Designing a minibinder against 7,8-dihydroneopterin aldolase

The target is 7,8-dihydroneopterin aldolase from Bacteroidota: MDQIALEGMEFFAFHGYYDEEQRIGNKYGVDLFIRTDLLAAGASDKLDNTVNYEVLYRLIAEEMRAPARLLEHVAHRVLDRVMAELPHVQQVKISVSKFNPPLGGICHRARVTLKRKR

The starting minibinder is: SAAERREFLRVLRRLAEIYVERAGFTDAYFLEWARRKAGDMPDLPGGVTPAEYLAALLEQFAIVRAQ

A model of the two together, with the target as the first chain:
């Protein structure tokens, strides 16, 4: 099954388990991969026959603006919206990363990866 | 504004209080982490610059450590 990807998206956003983390903000990374049939889009050169990556980006950006305590929760919200709003998407995988997490040792990012299929 | 700056520093102080209790938060780790964290901050007009953020974070952590 064919794939569309948005990789290396970065957001400054206000997620975090502690309220103070949500007030100060953090840098986050997002990668999104969808599985869908791209034959019609490839053959026709028509935007209406693909899944518009601008729509995918907008959905992601909207959810990143709503504070969550857990990376899993914001990831879950994005998956819910992709599956509900984009019926041609057969599978979706999202990675949400928090950069420089405060762990007591240097760690470039903490990442969760969630997936959904129809 | 001055009120917004005071609230920002108050929130940073509380965050430092939370983190200072965690295992591995030595002064050396905190300094290196704070430098990296400041590098993550956006440098937007009207916002806190990365340099201001780093200075504020180091100051609040030092205050908490002295308690």
């Amino acid at each position: 099954m064919d794939q569309i990807a948005l990789e290396g998206m970065e957001f400054f956003a206000f997620h975090g388990y502690y309220d103070e983390e949500q007030r100060i903000g953090n840098k986050y990374g997002v990668d999104l991969f969808i599985r869908t049939d791209l034959l019609a889009a490839g053959a026709s050169d028509k935007l209406d026959n693909t899944v518009n990556y601008e729509v995918l980006y907008r959905l992601i950006a909207e959810e990143m603006r709503a504070p969550a305590r857990l990376l899993e929760h914001v990831a879950h919200r994005v998956l819910d919206r992709v599956m509900a709003e984009l019926p041609h998407v057969q599978q979706v995988k999202i990675s949400v990363s928090k950069f420089n997490p405060p762990l007591g040792g240097i760690c470039h990012r903490a990442r969760v990866t969630l997936k959904r299929k129809r | 504004s001055a009120a917004e700056r005071r609230e920002f520093l108050r929130v940073l102080r509380r965050l430092a209080e939370i983190y200072v209790e965690r295992a591995g938060f030595t002064d050396a780790y905190f300094l290196e982490w704070a430098r990296r964290k400041a590098g993550d901050m956006p440098d937007l007009p009207g916002g806190v610059t990365p340099a201001e953020y780093l200075a504020a974070l180091l100051e609040q952590f030092a205050i908490v450590r002295a308690q």

Every structure and binding outcome here is computed, not measured.

Problem: Can I order A to E at position 23, R to T at 36, K to Q at 37 and P to Q at 42 without worrying about losing binding?

Solution: Yes, predicted binding improves. On helix 2, binder K37 hydrogen bonds to the target's N26 and G25 backbone, whereas Q37 bridges N26 and N100. An amide both donates and accepts hydrogen bonds, which may suit these two asparagines. The shorter T36 loses target I106, loop residue E23 only grazes the target, and Q42 rests on target F12 as proline did. No single edit can claim the gain, and all four pass into the parent for the next design.

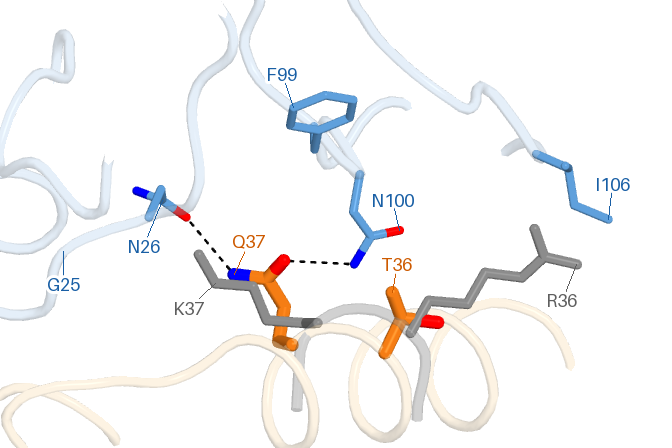
K to Q at 37 and R to T at 36 near target G25, N26, N100 and I106, with old side chains gray, new ones orange and target residues blue. Here and below, any dashes link polar atoms that lie close in one sampled model; some don't hold up in repeat predictions, and the text doesn't count them.

Problem: True or false: relative to the parent, F to L at position 8, L to N at 12 and Q to E at 37 would favor binding.

Solution: False; predicted binding falls sharply, so the parent stays. F8 and L12 on binder helix 1 both cover target I24. The smaller L8 hardly reaches it, the polar N12 lets go, and binder V11 loses it too. E37 keeps its bond to target N100 but not N26. Uncovering the hydrophobic I24 is a plausible cost.

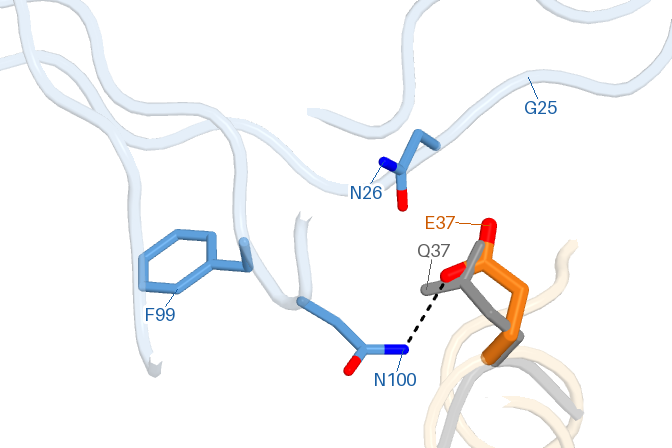
Q to E at 37 beside target N26 and N100.

Problem: T to R at position 36, Q to K at 37, M to Q at 41 and Q to P at 42: good idea or bad idea for binding?

Solution: Neither, really. Predicted binding holds steady, and the parent is kept. Binder R36 regains target I106, while K37 trades target N100 for the G25 backbone. In the loop, Q41 keeps target F12 but loses methionine's contact with I24, and P42 stays on F12. Gains and losses may cancel.

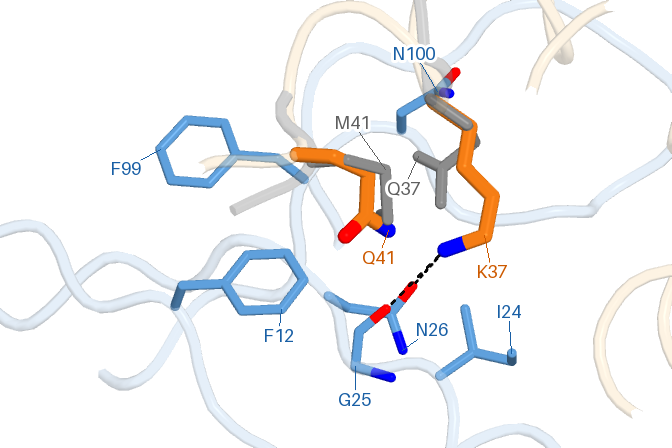
Q to K at 37 and M to Q at 41 near target F12, I24, G25, N26 and N100.

Problem: Is it safe for binding to order E to A at position 23, T to R at 36 and M to Q at 41?

Solution: Yes, modelled binding improves, and this becomes the parent. Again the long binder R36 spans target N100 and I106, and Q41 keeps F12 while giving up I24. A23 sheds only glancing contacts. The previous design shares the edits at 36 and 41, so the advantage seems to lie in some combination of A23, Q37 and Q42.

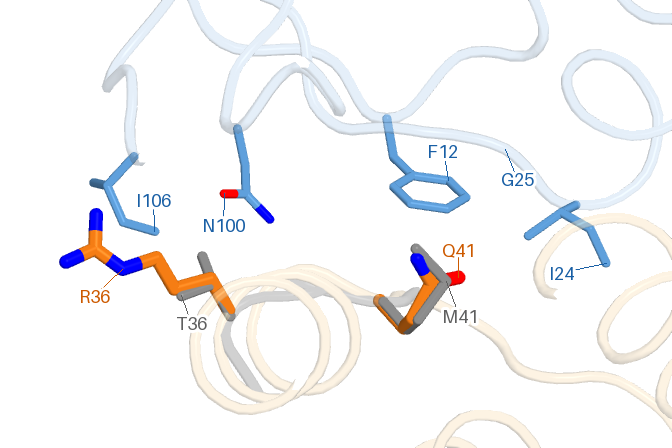
M to Q at 41 and T to R at 36 near target F12, I24, N100 and I106.

Problem: True or false: R to K at position 14, I to Y at 18, F to L at 25 and Y to F at 29 would favor binding.

Solution: False; predicted binding is far weaker, and the edits are dropped. Binder K14 preserves the salt bridge to target E20, and the new tyrosine at 18 keeps the old contacts. But L25 loses target P102, and F29, lacking a hydroxyl, loses the hydrogen bonds to the target's L103 and G104 backbone. A looser hold on this target loop may be responsible.

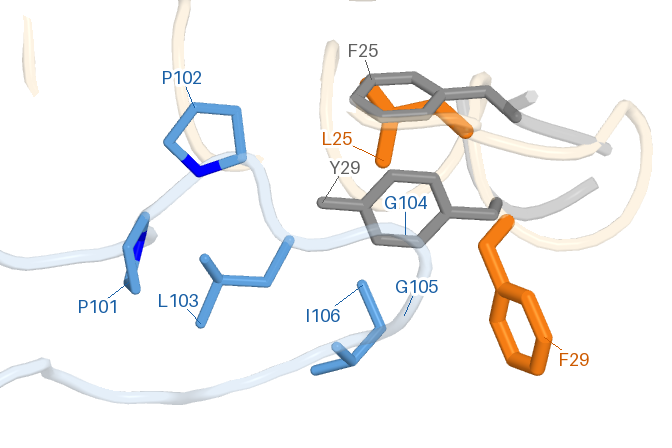
Y to F at 29 and F to L at 25 along target P102, L103, G104 and G105.

Problem: How about R to N at position 14, L to F at 15, I to H at 18 and Y to R at 53: good idea or bad?

Solution: Bad idea; computed binding drops steeply, and the parent stands. Binder N14 reduces the salt bridge with target E20 to a hydrogen bond, F15 loses E20, and H18 keeps its partners. On helix 3, R53 swaps packing against target I24 for hydrogen bonds to the I24 and G25 backbone. Binder F8 also leaves I24, so the new polar bonds may not repay the lost hydrophobic cover.

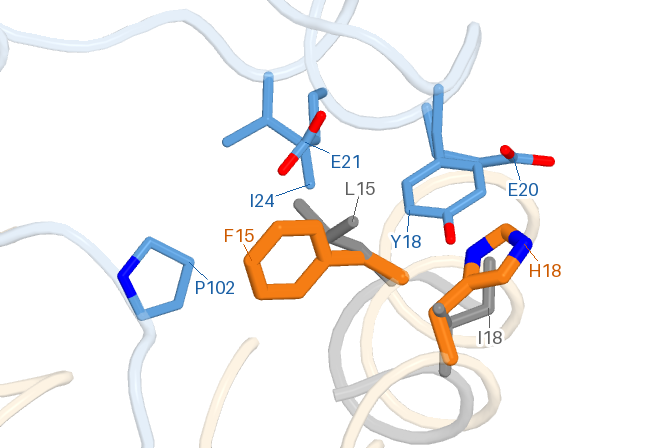
L to F at 15 and I to H at 18 facing target Y18, E20, E21 and I24.

Problem: Can I order Y to N at position 29 and Y to F at 53 and expect to keep binding?

Solution: Yes, binding is predicted to improve, and both edits join the parent. Binder N29 gives up target L103 and I106 but still bonds to the G104 backbone and lies against G105. Glycines leave their backbone accessible, which may suit a compact amide. F53 covers target I24 as tyrosine did, and binder Q41 gains a bond to the target's G25 backbone. The contacts don't reveal which edit matters more.

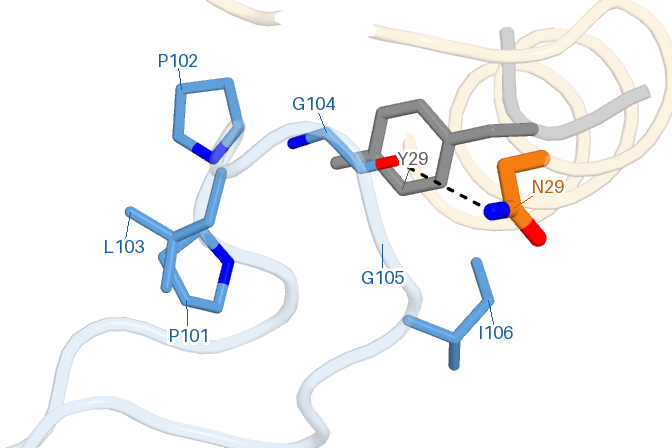
Y to N at 29 beside target L103, G104, G105 and I106.

Problem: True or false: E to D at position 7, F to S at 25 and T to S at 26 would favor binding.

Solution: False; predicted binding suffers heavily, and the parent is unchanged. Binder D7 keeps the salt bridge to target R23 but no longer lies along it, and position 26 remains peripheral. S25 gains a backbone bond to target G104 but loses P102. Binder Y19 shifts from target Y18 and E21 toward G104, suggesting that the F25 ring helps hold its neighbors in place.

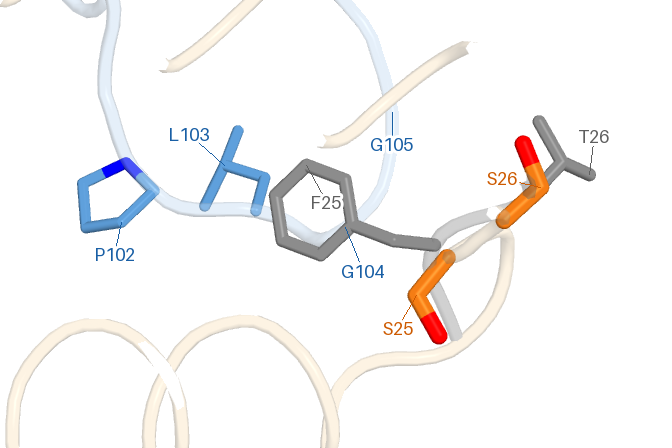
F to S at 25 and T to S at 26 near target P102 and G104.

Problem: E to V at position 32, W to Q at 33 and Q to V at 41: good or bad for binding?

Solution: Bad; modelled binding falls a long way, so none is kept. Binder W33 on helix 2 presses against target N100 and P102 and hydrogen bonds to N100. Q33 retains a bond but none of the packing, probably because it lacks the broad ring. V32 still touches target I106, while V41 keeps F12 and loses the bond to G25.

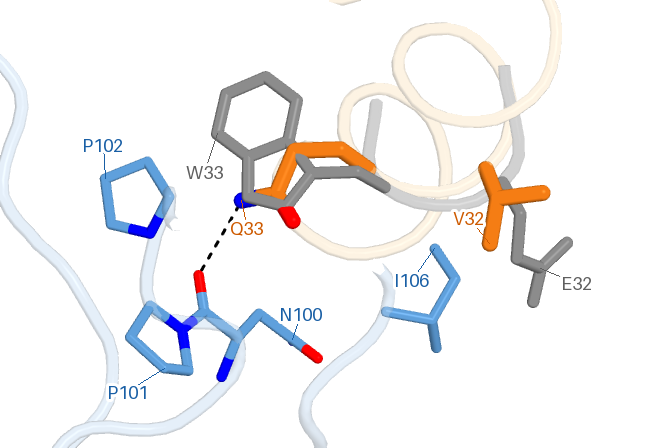
W to Q at 33 and E to V at 32 near target N100, P102 and I106.

Problem: Could I order I to R at position 18, N to S at 29 and Q to E at 41 without losing binding?

Solution: No, predicted binding drops, and the parent stays. Binder R18 adds a salt bridge to target E20. However, the smaller S29 loses target G105 while still bonding to G104, and E41, with no side-chain donor, loses the bond to the target's G25 backbone. The new charge pair apparently does not make up for these losses.

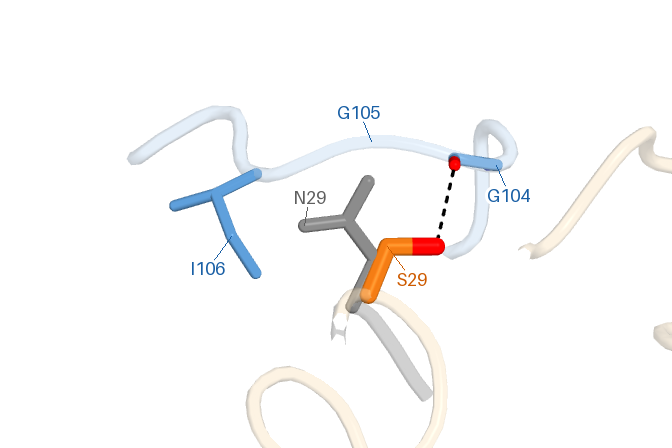
N to S at 29 beside target G104 and G105.

Problem: True or false: L to K at position 15 and W to S at 33 would favor binding.

Solution: False; binding is predicted to be much weaker, and both are discarded. Binder L15 sits against target E20, E21 and I24. K15 keeps only I24 and forms no salt bridge with either glutamate. The tiny S33 loses target N100 and P102, and binder Q37 loses both of its hydrogen bonds. As with Q33, removing the tryptophan seems to undermine this patch, though K15 may share the blame.

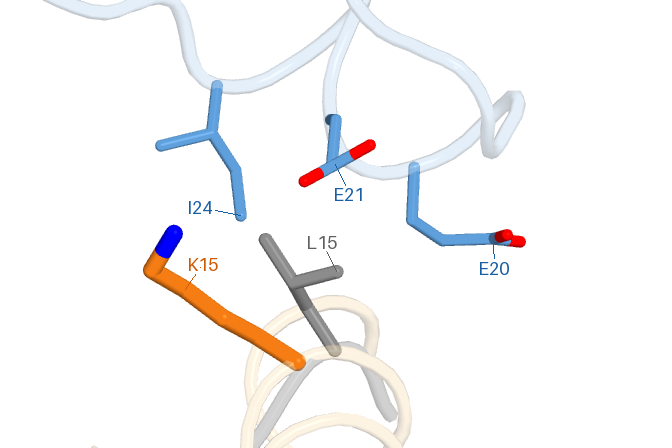
L to K at 15 facing target E20, E21 and I24.

Problem: Good idea or bad idea: L to E at position 12, L to P at 15, A to R at 23 and Q to L at 37?

Solution: Bad idea; predicted binding is far worse, and the parent remains. The binder cannot be placed reliably, so its new contacts are unknown. Chemically, binder E12 puts a charge where leucine covered target I24, P15 likely disrupts helix 1, and L37 cannot repeat the bonds to target N26 and N100. Position 23 had little contact to lose.

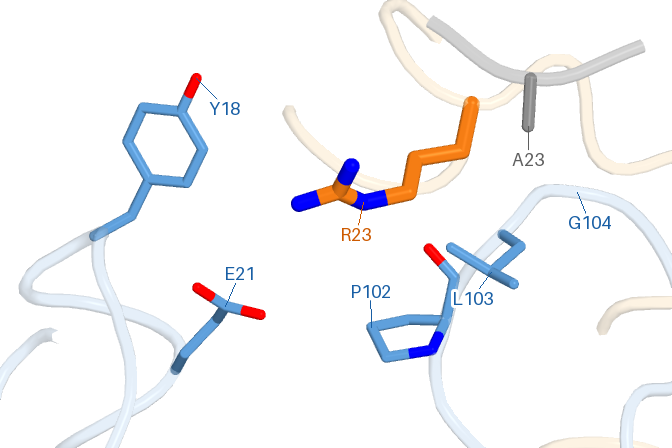
A to R at 23 near target P102, L103 and G104.

Problem: Can I order F to G at position 8, E to D at 32, D to S at 40 and Q to V at 42 with no worry about binding?

Solution: No, computed binding declines, so these are set aside. Binder D32, S40 and V42 keep their respective target partners, I106, K27 and F12. The clearest change is at G8, which has no side chain to cover target I24 and may also loosen helix 1.

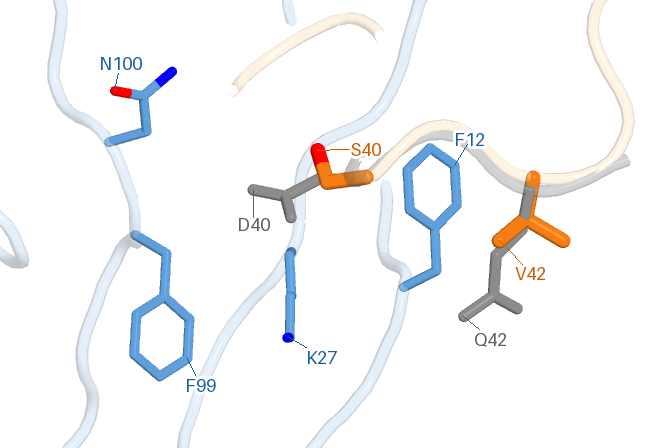
D to S at 40 and Q to V at 42 near target K27 and F12.

Problem: True or false: R to Q at position 10, L to F at 12, R to F at 22 and R to K at 36 would favor binding.

Solution: False; predicted binding drops greatly, and the parent holds. Binder Q10 removes a positive charge near target R23, which ought to help, while F12 and K36 keep target I24 and N100. But binder F22 cannot make arginine's hydrogen bond to target Y18. Binder Y19 also loses Y18, and F8 loses I24, so helix 1 may be less well seated.

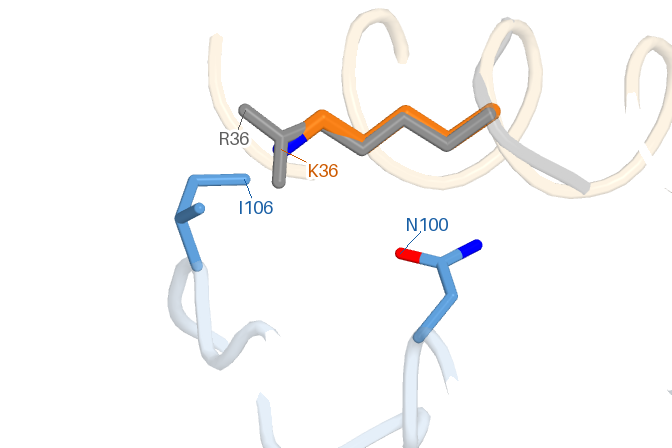
R to K at 36 near target N100 and I106.

Problem: What about V to I at position 11, L to I at 12, Y to F at 19 and R to E at 36: good or bad for binding?

Solution: Bad; modelled binding weakens, and nothing carries forward. Binder I11, I12 and E36 keep the same target partners. F19 still fits against target Y18, E21 and P102, but has no hydroxyl to bond with E21. That bond is a plausible loss, although the charge reversal at 36 could also count.

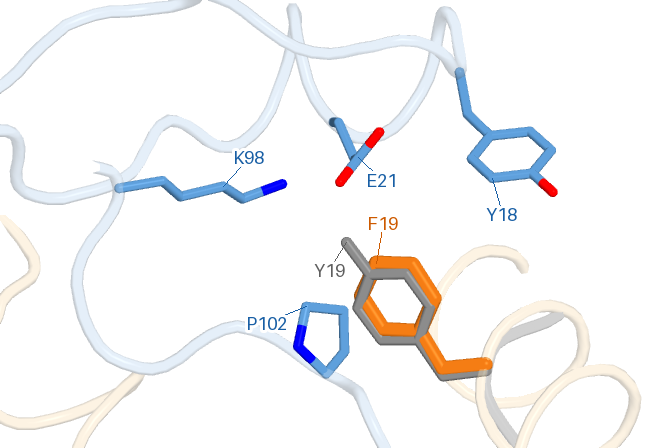
Y to F at 19 among target Y18, E21 and P102.

Problem: Can I safely order R to K at position 14, F to L at 25, E to I at 32 and F to Y at 53?

Solution: No, binding is predicted to fall, and the parent is retained. Binder K14, I32 and Y53 still touch target E20, I106 and I24, respectively. L25 again loses target P102, as serine did, which suggests that position 25 needs the reach of an aromatic ring.

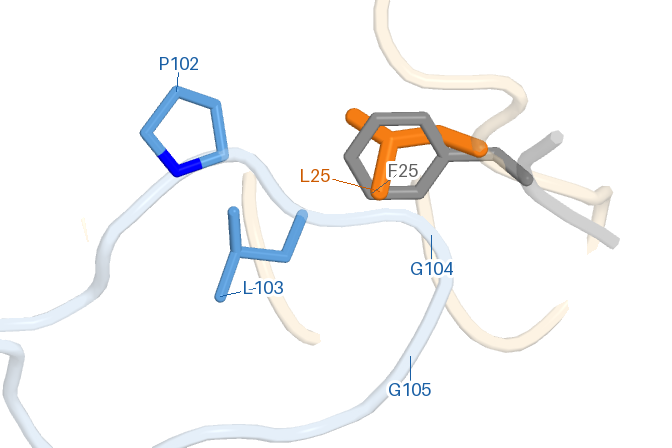
F to L at 25 near target P102 and G104.

The best design overall is the seventh, predicted to bind far better than the start. It carries Y to N at 29, K to Q at 37, M to Q at 41, P to Q at 42 and Y to F at 53.

Its sequence is: SAAERREFLRVLRRLAEIYVERAGFTDANFLEWARRQAGDQQDLPGGVTPAEFLAALLEQFAIVRAQ

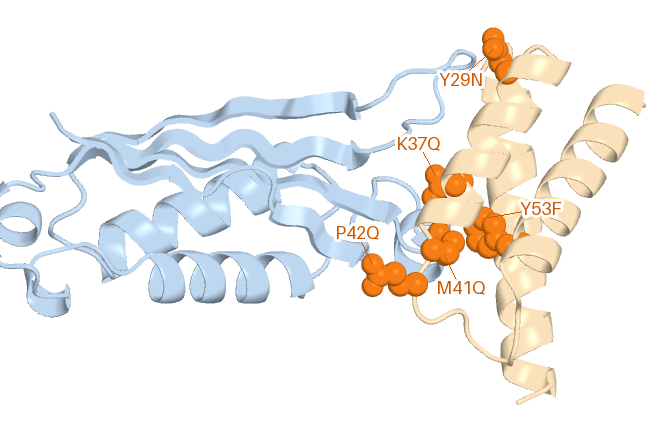
The final complex, with the target pale blue, the binder pale orange and side chains that differ from the start as orange spheres.

Since edits always came in groups, lessons about single positions are inferences. The predictions favor hydrophobic cover for target I24 from binder F8, V11, L12, L15 and F53, and aromatic rings around target P102 from binder Y19, F25 and W33. Around these, they favor well-placed hydrogen bonds: binder Y19 to target E21, R22 to Y18, and the amides of N29 to G104, Q37 to N26 and N100, and Q41 to G25.

They disfavor small or polar replacements around target I24, shrinking the binder's rings at 25 and 33, proline within helix 1, and stripping away those hydrogen bonds. An extra salt bridge, or relief from a charge clash, does not rescue predicted binding when packing and hydrogen bonds are lost elsewhere.